# Side-chain swaps in a minibinder against a Chromatiaceae protein

The target is a dinitrogenase iron-molybdenum cofactor biosynthesis domain-containing protein from Chromatiaceae.

Target sequence: MLHPNQFQVMEAWVAFQLNPVPIQTDLDGAFNAFALMDAASCFLLSSAFIATGQGEMMDAEARHVLEEAWSHKQAWPQKLIISVGHHASRLVAESSKLGIDVIEVPEDALQPLIQEARDSFAAHFAAGRLH

Starting binder sequence: SKELEELFKTMTEAPIIISFLLPKDLQKKIFKARWDDPVEMSEARKKGDVKEYKKVLREFIKAAIKMFKKYLKEHGTDKKEDRETLKELKELLN

Structure prediction before any mutation:
């Protein structure tokens, strides 16, 4: 079980899907919301909406979310933590190019880090629409 | 403690609102100006310092509200969505 108190700020980022059920839109189909979060503070660093038909972030989208997260302090983390079942091969590849150590863990191990962000997102957006 | 867990829920909710409901350029300014706050909150949480955690969290949210109000005034907008977002941020202080 991973816990925020095990990390220093800027030590590790977590990549995860925020939404439990695809976000429906009127015109553009369904989307998933992906986030990069600082493991120690649980502060959300960057995010992206990805069409469900696309499956995962492409290279440009992966670079964008990594660079957006980097821009807050012009620093990369030592580690990127993802679940073993998360389909994020382009994000993994882009992170590895930057020298970031990609760590895969069971989904259950991530819950203490990400559960509150998922709950908060669901409270605001679970009806499939933004306010 | 229960109070610390409730404050953590508020802390988690604020970045969600900022990241998804505020203009991109404004959210970047808020995060950049306030990056010390996540560090201080992480350290306070590790110590179990509920008072410090609450203080820093409230200052972060107040700063975000102030910066958003200034942004809206400078851009001359009065959209329903922006009023709702501002209300949601203010409610986090309750």
């Amino acid at each position: 079980m991973l816990h925020p108190n095990q990390f220093q700020v800027m030590e590790a980022w977590v990549a995860f899907q925020l939404n439990p059920v695809p976000i429906q839109t009127d015109l553009d189909g369904a989307f998933n919301a992906f986030a990069l979060m600082d493991a120690a503070s649980c502060f959300l660093l960057s995010s992206a909406f990805i069409a469900t038909g696309q499956g995962e972030m492409m290279d440009a989208e992966a670079r964008h979310v990594l660079e957006e997260a980097w821009s807050h302090k012009q620093a990369w983390p030592q580690k990127l933590i993802i679940s073993v079942g998360h389909h994020a091969s382009r994000l993994v590849a882009e992170s590895s190019k930057l020298g970031i150590d990609v760590i895969e863990v069971p989904e259950d191990a991530l819950q203490p880090l990400i559960q509150e962000a998922r709950d908060s997102f669901a409270a605001h957006f679970a009806a499939g629409r933004l306010h | 403690s229960k109070e610390l867990e409730e404050l953590f829920k508020t802390m988690t909710e604020a970045p969600i609102i900022i990241s998804f409901l505020l203009p991109k350029d404004l959210q970047k300014k808020i995060f950049k100006a306030r990056w010390d706050d996540p560090v201080e909150m992480s350290e306070a949480r590790k110590k179990g310092d509920v008072k410090e955690y609450k203080k820093v969290l409230r200052e972060f949210i107040k700063a975000a509200i102030k910066m958003f109000k200034k942004y809206l005034k400078e851009h001359g907008t009065d959209k329903k969505e922006d009023r709702e977002t501002l209300k949601e941020l203010k409610e986090l202080l309750n």

All structures and binding outcomes here are computed rather than measured.

## 1. W35F/D36Q

In the binder's second helix, Trp35 touches target Val9, Met10, Phe43, Leu45, His72 and Lys73, while Asp36 has no stable partner. Swap in W35F/D36Q and the binder is predicted to end up weaker, so the starting design remains the current lead. Phe35 no longer reaches target Phe43 or Leu45, and Gln36 stays unengaged. The smaller ring probably covers this broad patch less well.

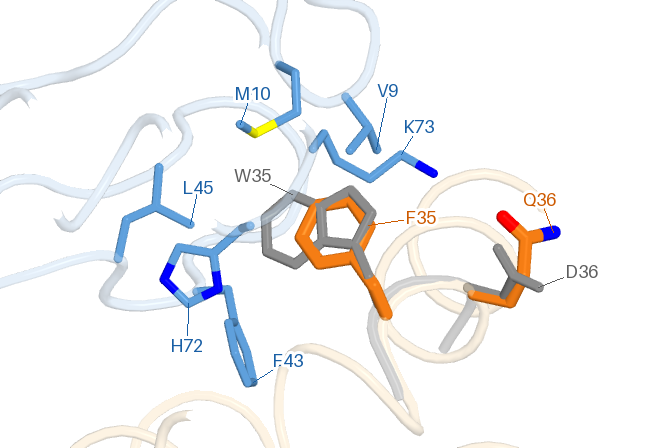
W35F/D36Q beside target Val9, Met10, His72 and Lys73, with old side chains gray, new ones orange and target residues blue. These views use one predicted model apiece and draw its polar contacts as dashes; only those that persist from model to model count as bonds in the text.

## 2. F8Y/T12Y

In the binder's first helix, Phe8 rests on target Cys42 and Glu116, and Thr12 on target Glu116 and Ala117. F8Y/T12Y is classed as roughly neutral for predicted affinity and is not kept. Tyr12 adds target Cys42 and a hydrogen bond to the target's Leu113 backbone, but Tyr8 disengages. Gains and losses may cancel.

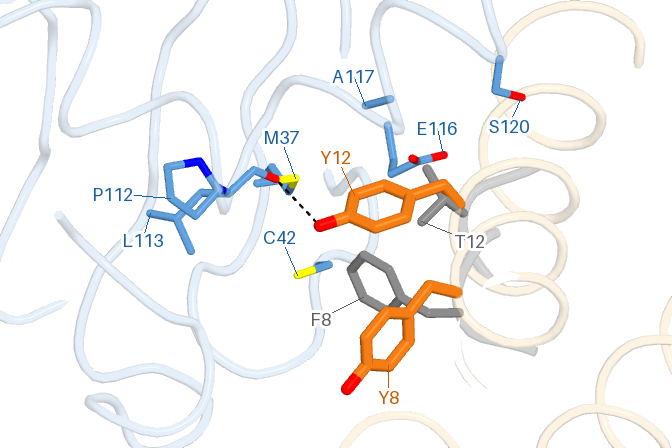
F8Y/T12Y near target Cys42, Leu113, Glu116 and Ala117.

## 3. M11A/I16F

On the same helix, Met11 touches target Phe43, and Ile16 touches target Leu44 and Phe121. The M11A/I16F variant is expected to associate more readily and becomes the current lead. Ala11 only grazes its partner, whereas Phe16 keeps the old contacts and adds target Ser120 and His124. The ring plausibly fills this partly aromatic site better, though either swap could contribute.

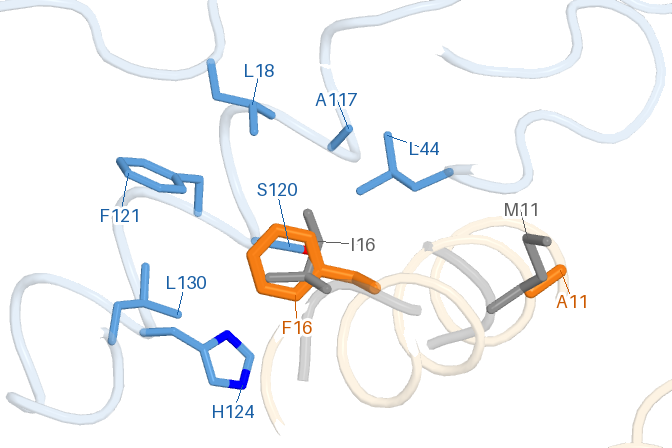
M11A/I16F with target Leu44, Ser120, Phe121 and His124.

## 4. E13H/K46S

Binder Glu13 hydrogen-bonds to target Ser120 and His124. Lys46, in the second helix, touches target Asn5 and bonds to the target's Phe7 backbone. Taken together, E13H/K46S appears to disfavor modelled binding strongly and is dropped. His13 merely leans on target His124, and Ser46 loses contact. Missing hydrogen bonds at both sites are the likely cost.

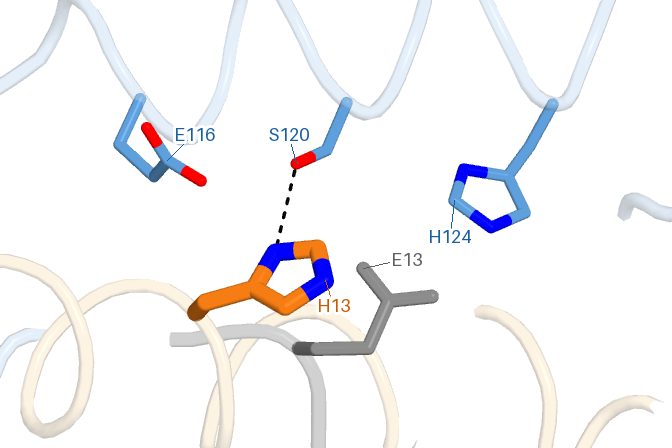
E13H near target Ser120 and His124.

## 5. K24N/F60V

Binder Lys24 forms a salt bridge with target Glu68, and Phe60, in the third helix, touches target Phe43. Swap in K24N/F60V and predicted binding ends up far weaker than the current lead's. Neutral Asn24 only brushes its partner, and Val60 falls out of reach. Losing both charge pairing and hydrophobic cover may explain the drop.

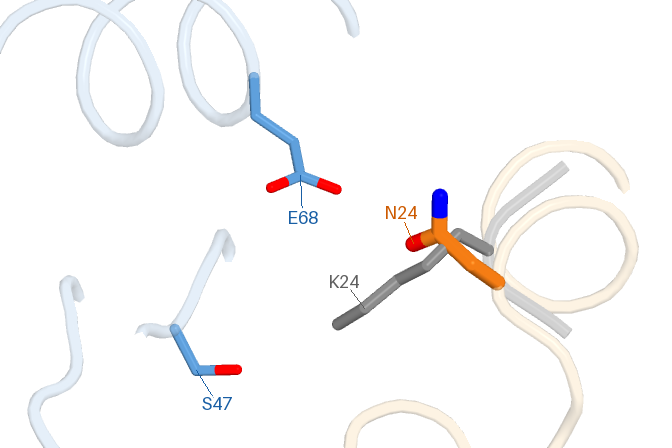
K24N beside target Ser47 and Glu68.

## 6. F16W/Q27S

Binder Phe16 sits among target Leu44, Ser120, Phe121 and His124, while Gln27 skims target Leu45, Glu68 and His72. F16W/Q27S is computed to be strongly affinity-reducing and is discarded. Trp16 loses target Ser120, Ser27 makes no lasting contact, and binder Glu13 and Ser19 each lose a hydrogen bond. The bulkier indole may unsettle its neighbors.

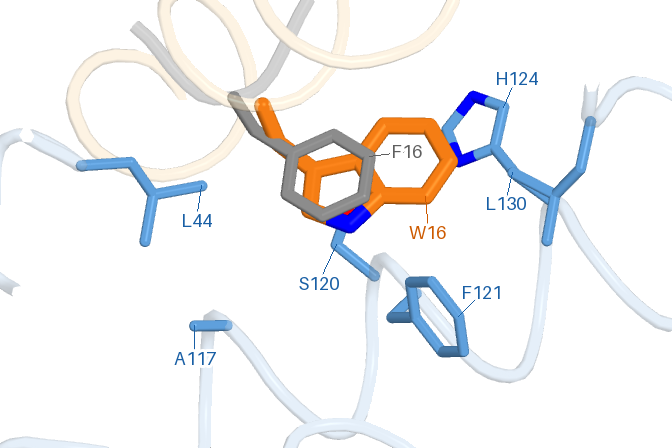
F16W among target Leu44, Ser120, Phe121 and His124.

## 7. S19Q/F31Y

Ser19, in the binder's first helix, hydrogen-bonds to the target's Leu44 backbone, and Phe31, in the second, touches target His72. The S19Q/F31Y variant is predicted to associate more readily and becomes the current lead. Tyr31 takes over that backbone bond and adds target Phe43. The longer Gln19 bonds to target Ser47 and the target's Ser46 backbone. The swaps may cooperate, satisfying more polar groups along this strand.

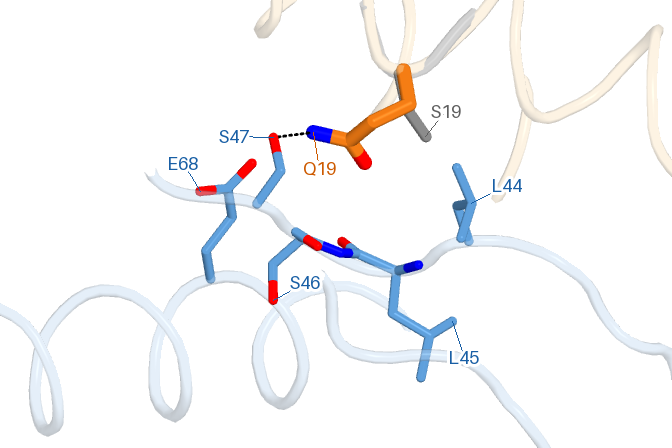
S19Q alongside target Leu44, Ser46 and Ser47.

## 8. K24E/Y31F

Binder Lys24 pairs with target Glu68, while Tyr31 meets target Phe43, His72 and the Leu44 backbone. As a pair, K24E/Y31F appears to disfavor computed binding, so the current lead stands. Glu24 puts a negative charge beside target Glu68, and Phe31 loses the backbone bond and target Phe43. Repulsion and the missing hydroxyl could both matter.

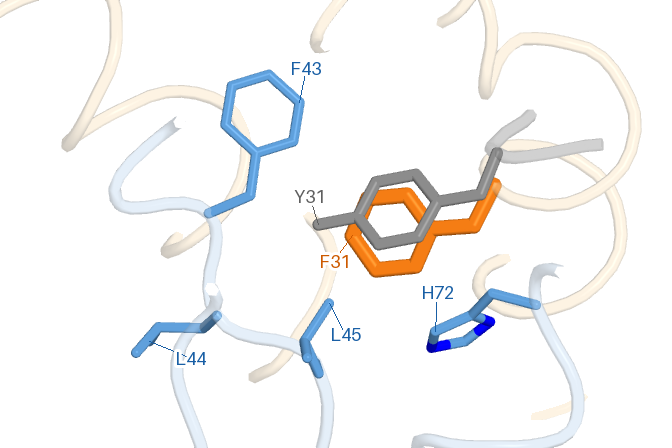
Y31F near target Phe43, Leu44 and His72.

## 9. Y31Q/S42Y

Binder Tyr31 supplies ring packing and a backbone bond, while Ser42, farther along its helix, grazes target Phe7, Val9 and Ala40. Swap in Y31Q/S42Y and the binder is expected to be far weaker than the current lead. No reliable bound arrangement emerges, so contacts cannot explain the result.

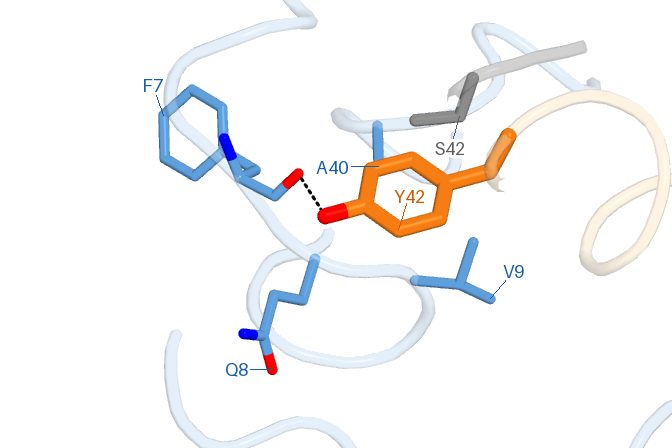
S42Y near target Phe7, Val9 and Ala40.

## 10. Y31F/R34Q

Binder Tyr31 bonds to the target's Leu44 backbone, whereas nearby Arg34 has no stable partner. Y31F/R34Q is classed as sharply reducing predicted affinity and is dropped. Phe31 retains the ring contacts but not the bond, Gln34 stays unengaged, and binder Gln19 loses its backbone bond too. The hydroxyl may support a shared network, although removing arginine's charge could also contribute.

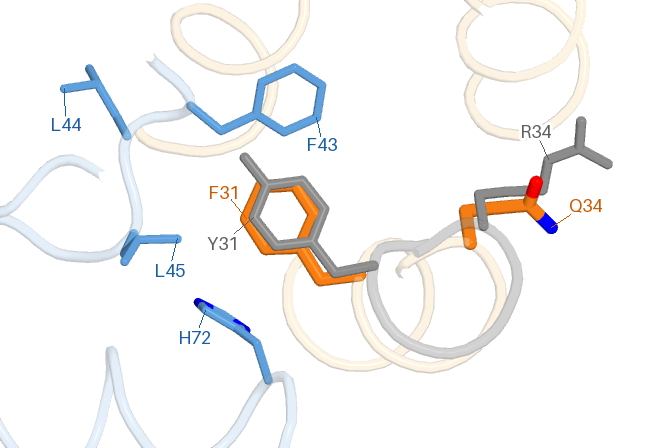
Y31F/R34Q with target Phe43, Leu44 and His72.

## 11. L21F/P38I

Leu21, in the binder's first helix, touches target Arg129, and Pro38, in the second, touches target Phe43. The L21F/P38I variant is modelled as associating more readily and becomes the current lead. Phe21 adds target His124 and Leu130, Ile38 keeps the same partner, and binder Arg45 gains hydrogen bonds to target Asn5 and the target's Ala40 backbone. Broader packing may help, as may relieving a helix of proline.

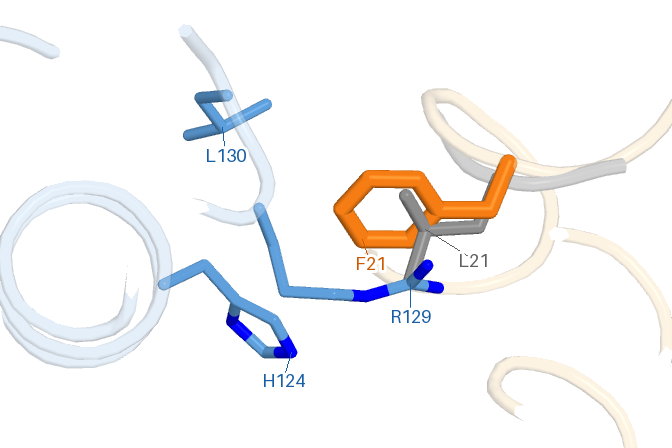
L21F beside target His124, Arg129 and Leu130.

## 12. F16S/M41Y

Binder Phe16 contacts target Leu44, Ser120, Phe121 and His124, and Met41, in the second helix, meets target Phe43. Taken together, F16S/M41Y appears to disfavor predicted binding heavily and is not kept. Ser16 touches only target Leu44 and Ala117, and binder Phe8 loses its contacts. Tyr41 adds target Ser41, probably too little to offset the space left by the missing ring.

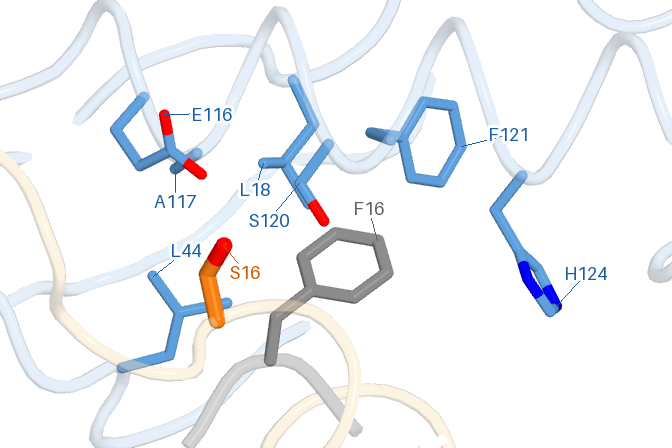
F16S among target Leu44, Ala117, Phe121 and His124.

## 13. A11L/K24R

In the current lead, Ala11 only skims target Phe43, and Lys24 now just brushes target Ser47. Swap in A11L/K24R and predicted binding ends up weaker, so neither swap is retained. Leu11 settles against target Phe43, while Arg24 lightly touches target Ser47 and Glu68. These contacts do not explain the decline.

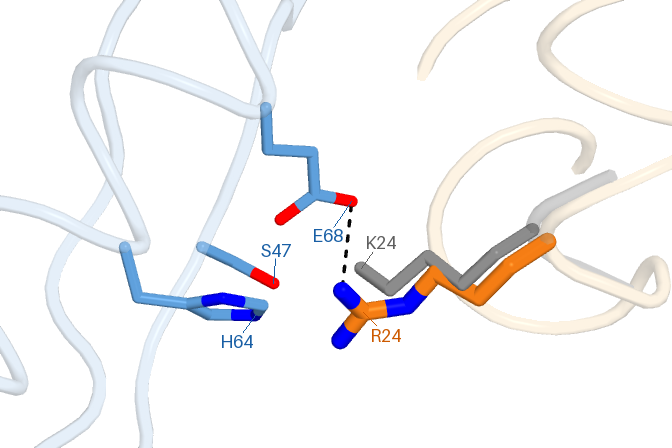
K24R near target Ser47, His64 and Glu68.

## 14. Q19Y/R45A

Binder Gln19 hydrogen-bonds to target Ser46 and Ser47, and Arg45 to target Pro4, Asn5 and Ala40. Q19Y/R45A is computed to be affinity-reducing, leaving the current lead in place. Tyr19 still lies along the strand and bonds to target Ser47 and Glu68, but Ala45 disengages. Losing arginine's hydrogen bonds seems the likelier cause.

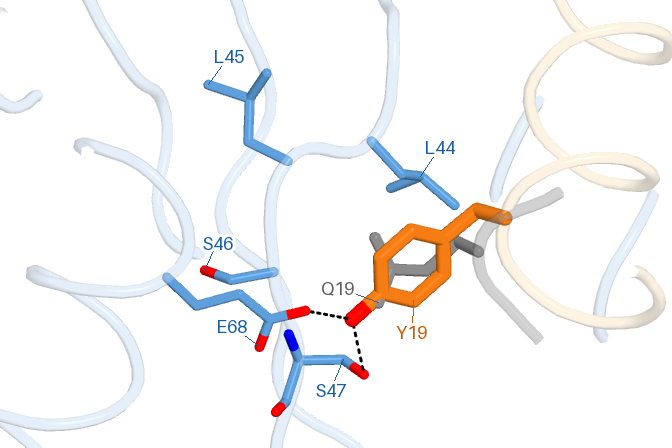
Q19Y beside target Ser46, Ser47 and Glu68.

## 15. F16L/I38Y

Binder Phe16 spans from target Leu44 to His124, and Ile38 rests on target Phe43. The F16L/I38Y variant is predicted to associate far less readily than the current lead. Leu16 trades target His124 for Ala117, Tyr38 keeps its partner, and binder Glu13 and Gln19 each lose a hydrogen bond. Leucine may substitute poorly for a flat ring, or tyrosine may crowd its site.

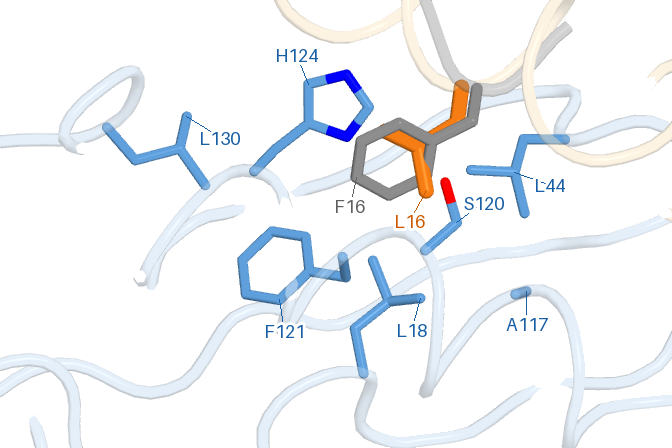
F16L among target Leu44, Ala117, Phe121 and His124.

## 16. T12Q/F20Y

In the binder's first helix, Thr12 touches target Glu116 and Ala117, and Phe20 nestles among target Leu18, Leu44, Ser47, Phe49 and Leu130. As a pair, T12Q/F20Y appears to disfavor modelled binding and is dropped. Gln12 trades target Ala117 for Cys42. Tyr20 keeps the same neighbors but gains no hydrogen bond to them, so its hydroxyl may be costly in this largely nonpolar pocket.

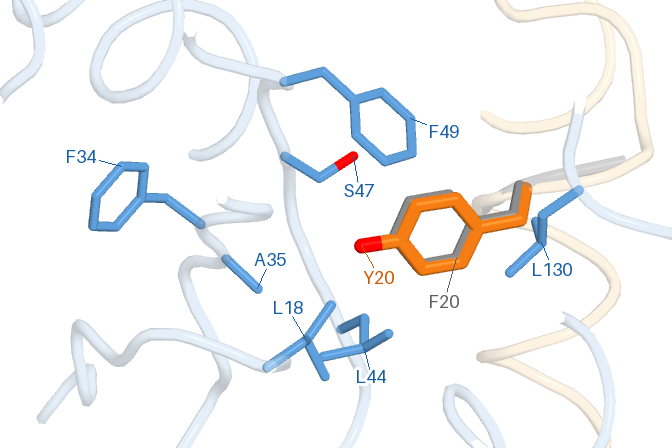
F20Y among target Leu18, Leu44, Phe49 and Leu130.

## What this target wants from a binder

The best design comes from trial 11. It carries M11A/I16F/S19Q/L21F/F31Y/P38I and is predicted to bind far better than the start.

Final binder sequence: SKELEELFKTATEAPFIIQFFLPKDLQKKIYKARWDDIVEMSEARKKGDVKEYKKVLREFIKAAIKMFKKYLKEHGTDKKEDRETLKELKELLN

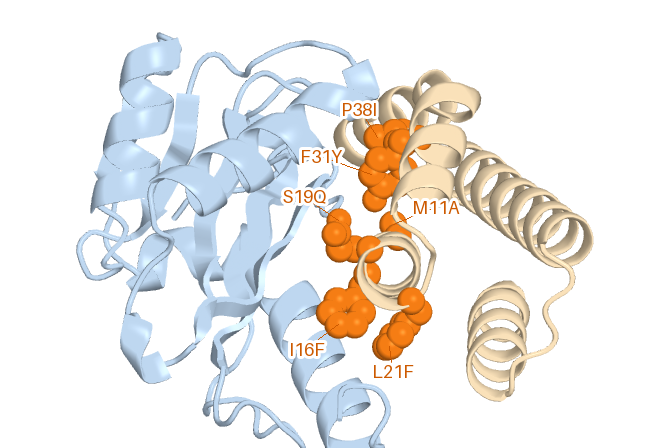
The final complex, with the target pale blue, the binder pale orange and side chains changed from the start as orange spheres.

Because every swap comes paired, preferences at single positions are inferences. The predictions favor phenylalanines at binder positions 16, 20 and 21, covering the target surface around Leu44, Phe49, Phe121, His124 and Leu130. On the second helix, they favor Trp35 against target Val9 and Met10, and Ile38 against target Phe43, which binder Phe60 also covers.

Around this core they favor polar groups with partners: binder Glu13 for target Ser120 and His124, and binder Gln19, Tyr31, Arg45 and Lys46 for the target's backbone. They disfavor designs that shrink or enlarge binder Phe16, remove the hydroxyl at position 31, add one at position 20, shorten the hydrogen-bonding side chains, or place a negative charge beside target Glu68.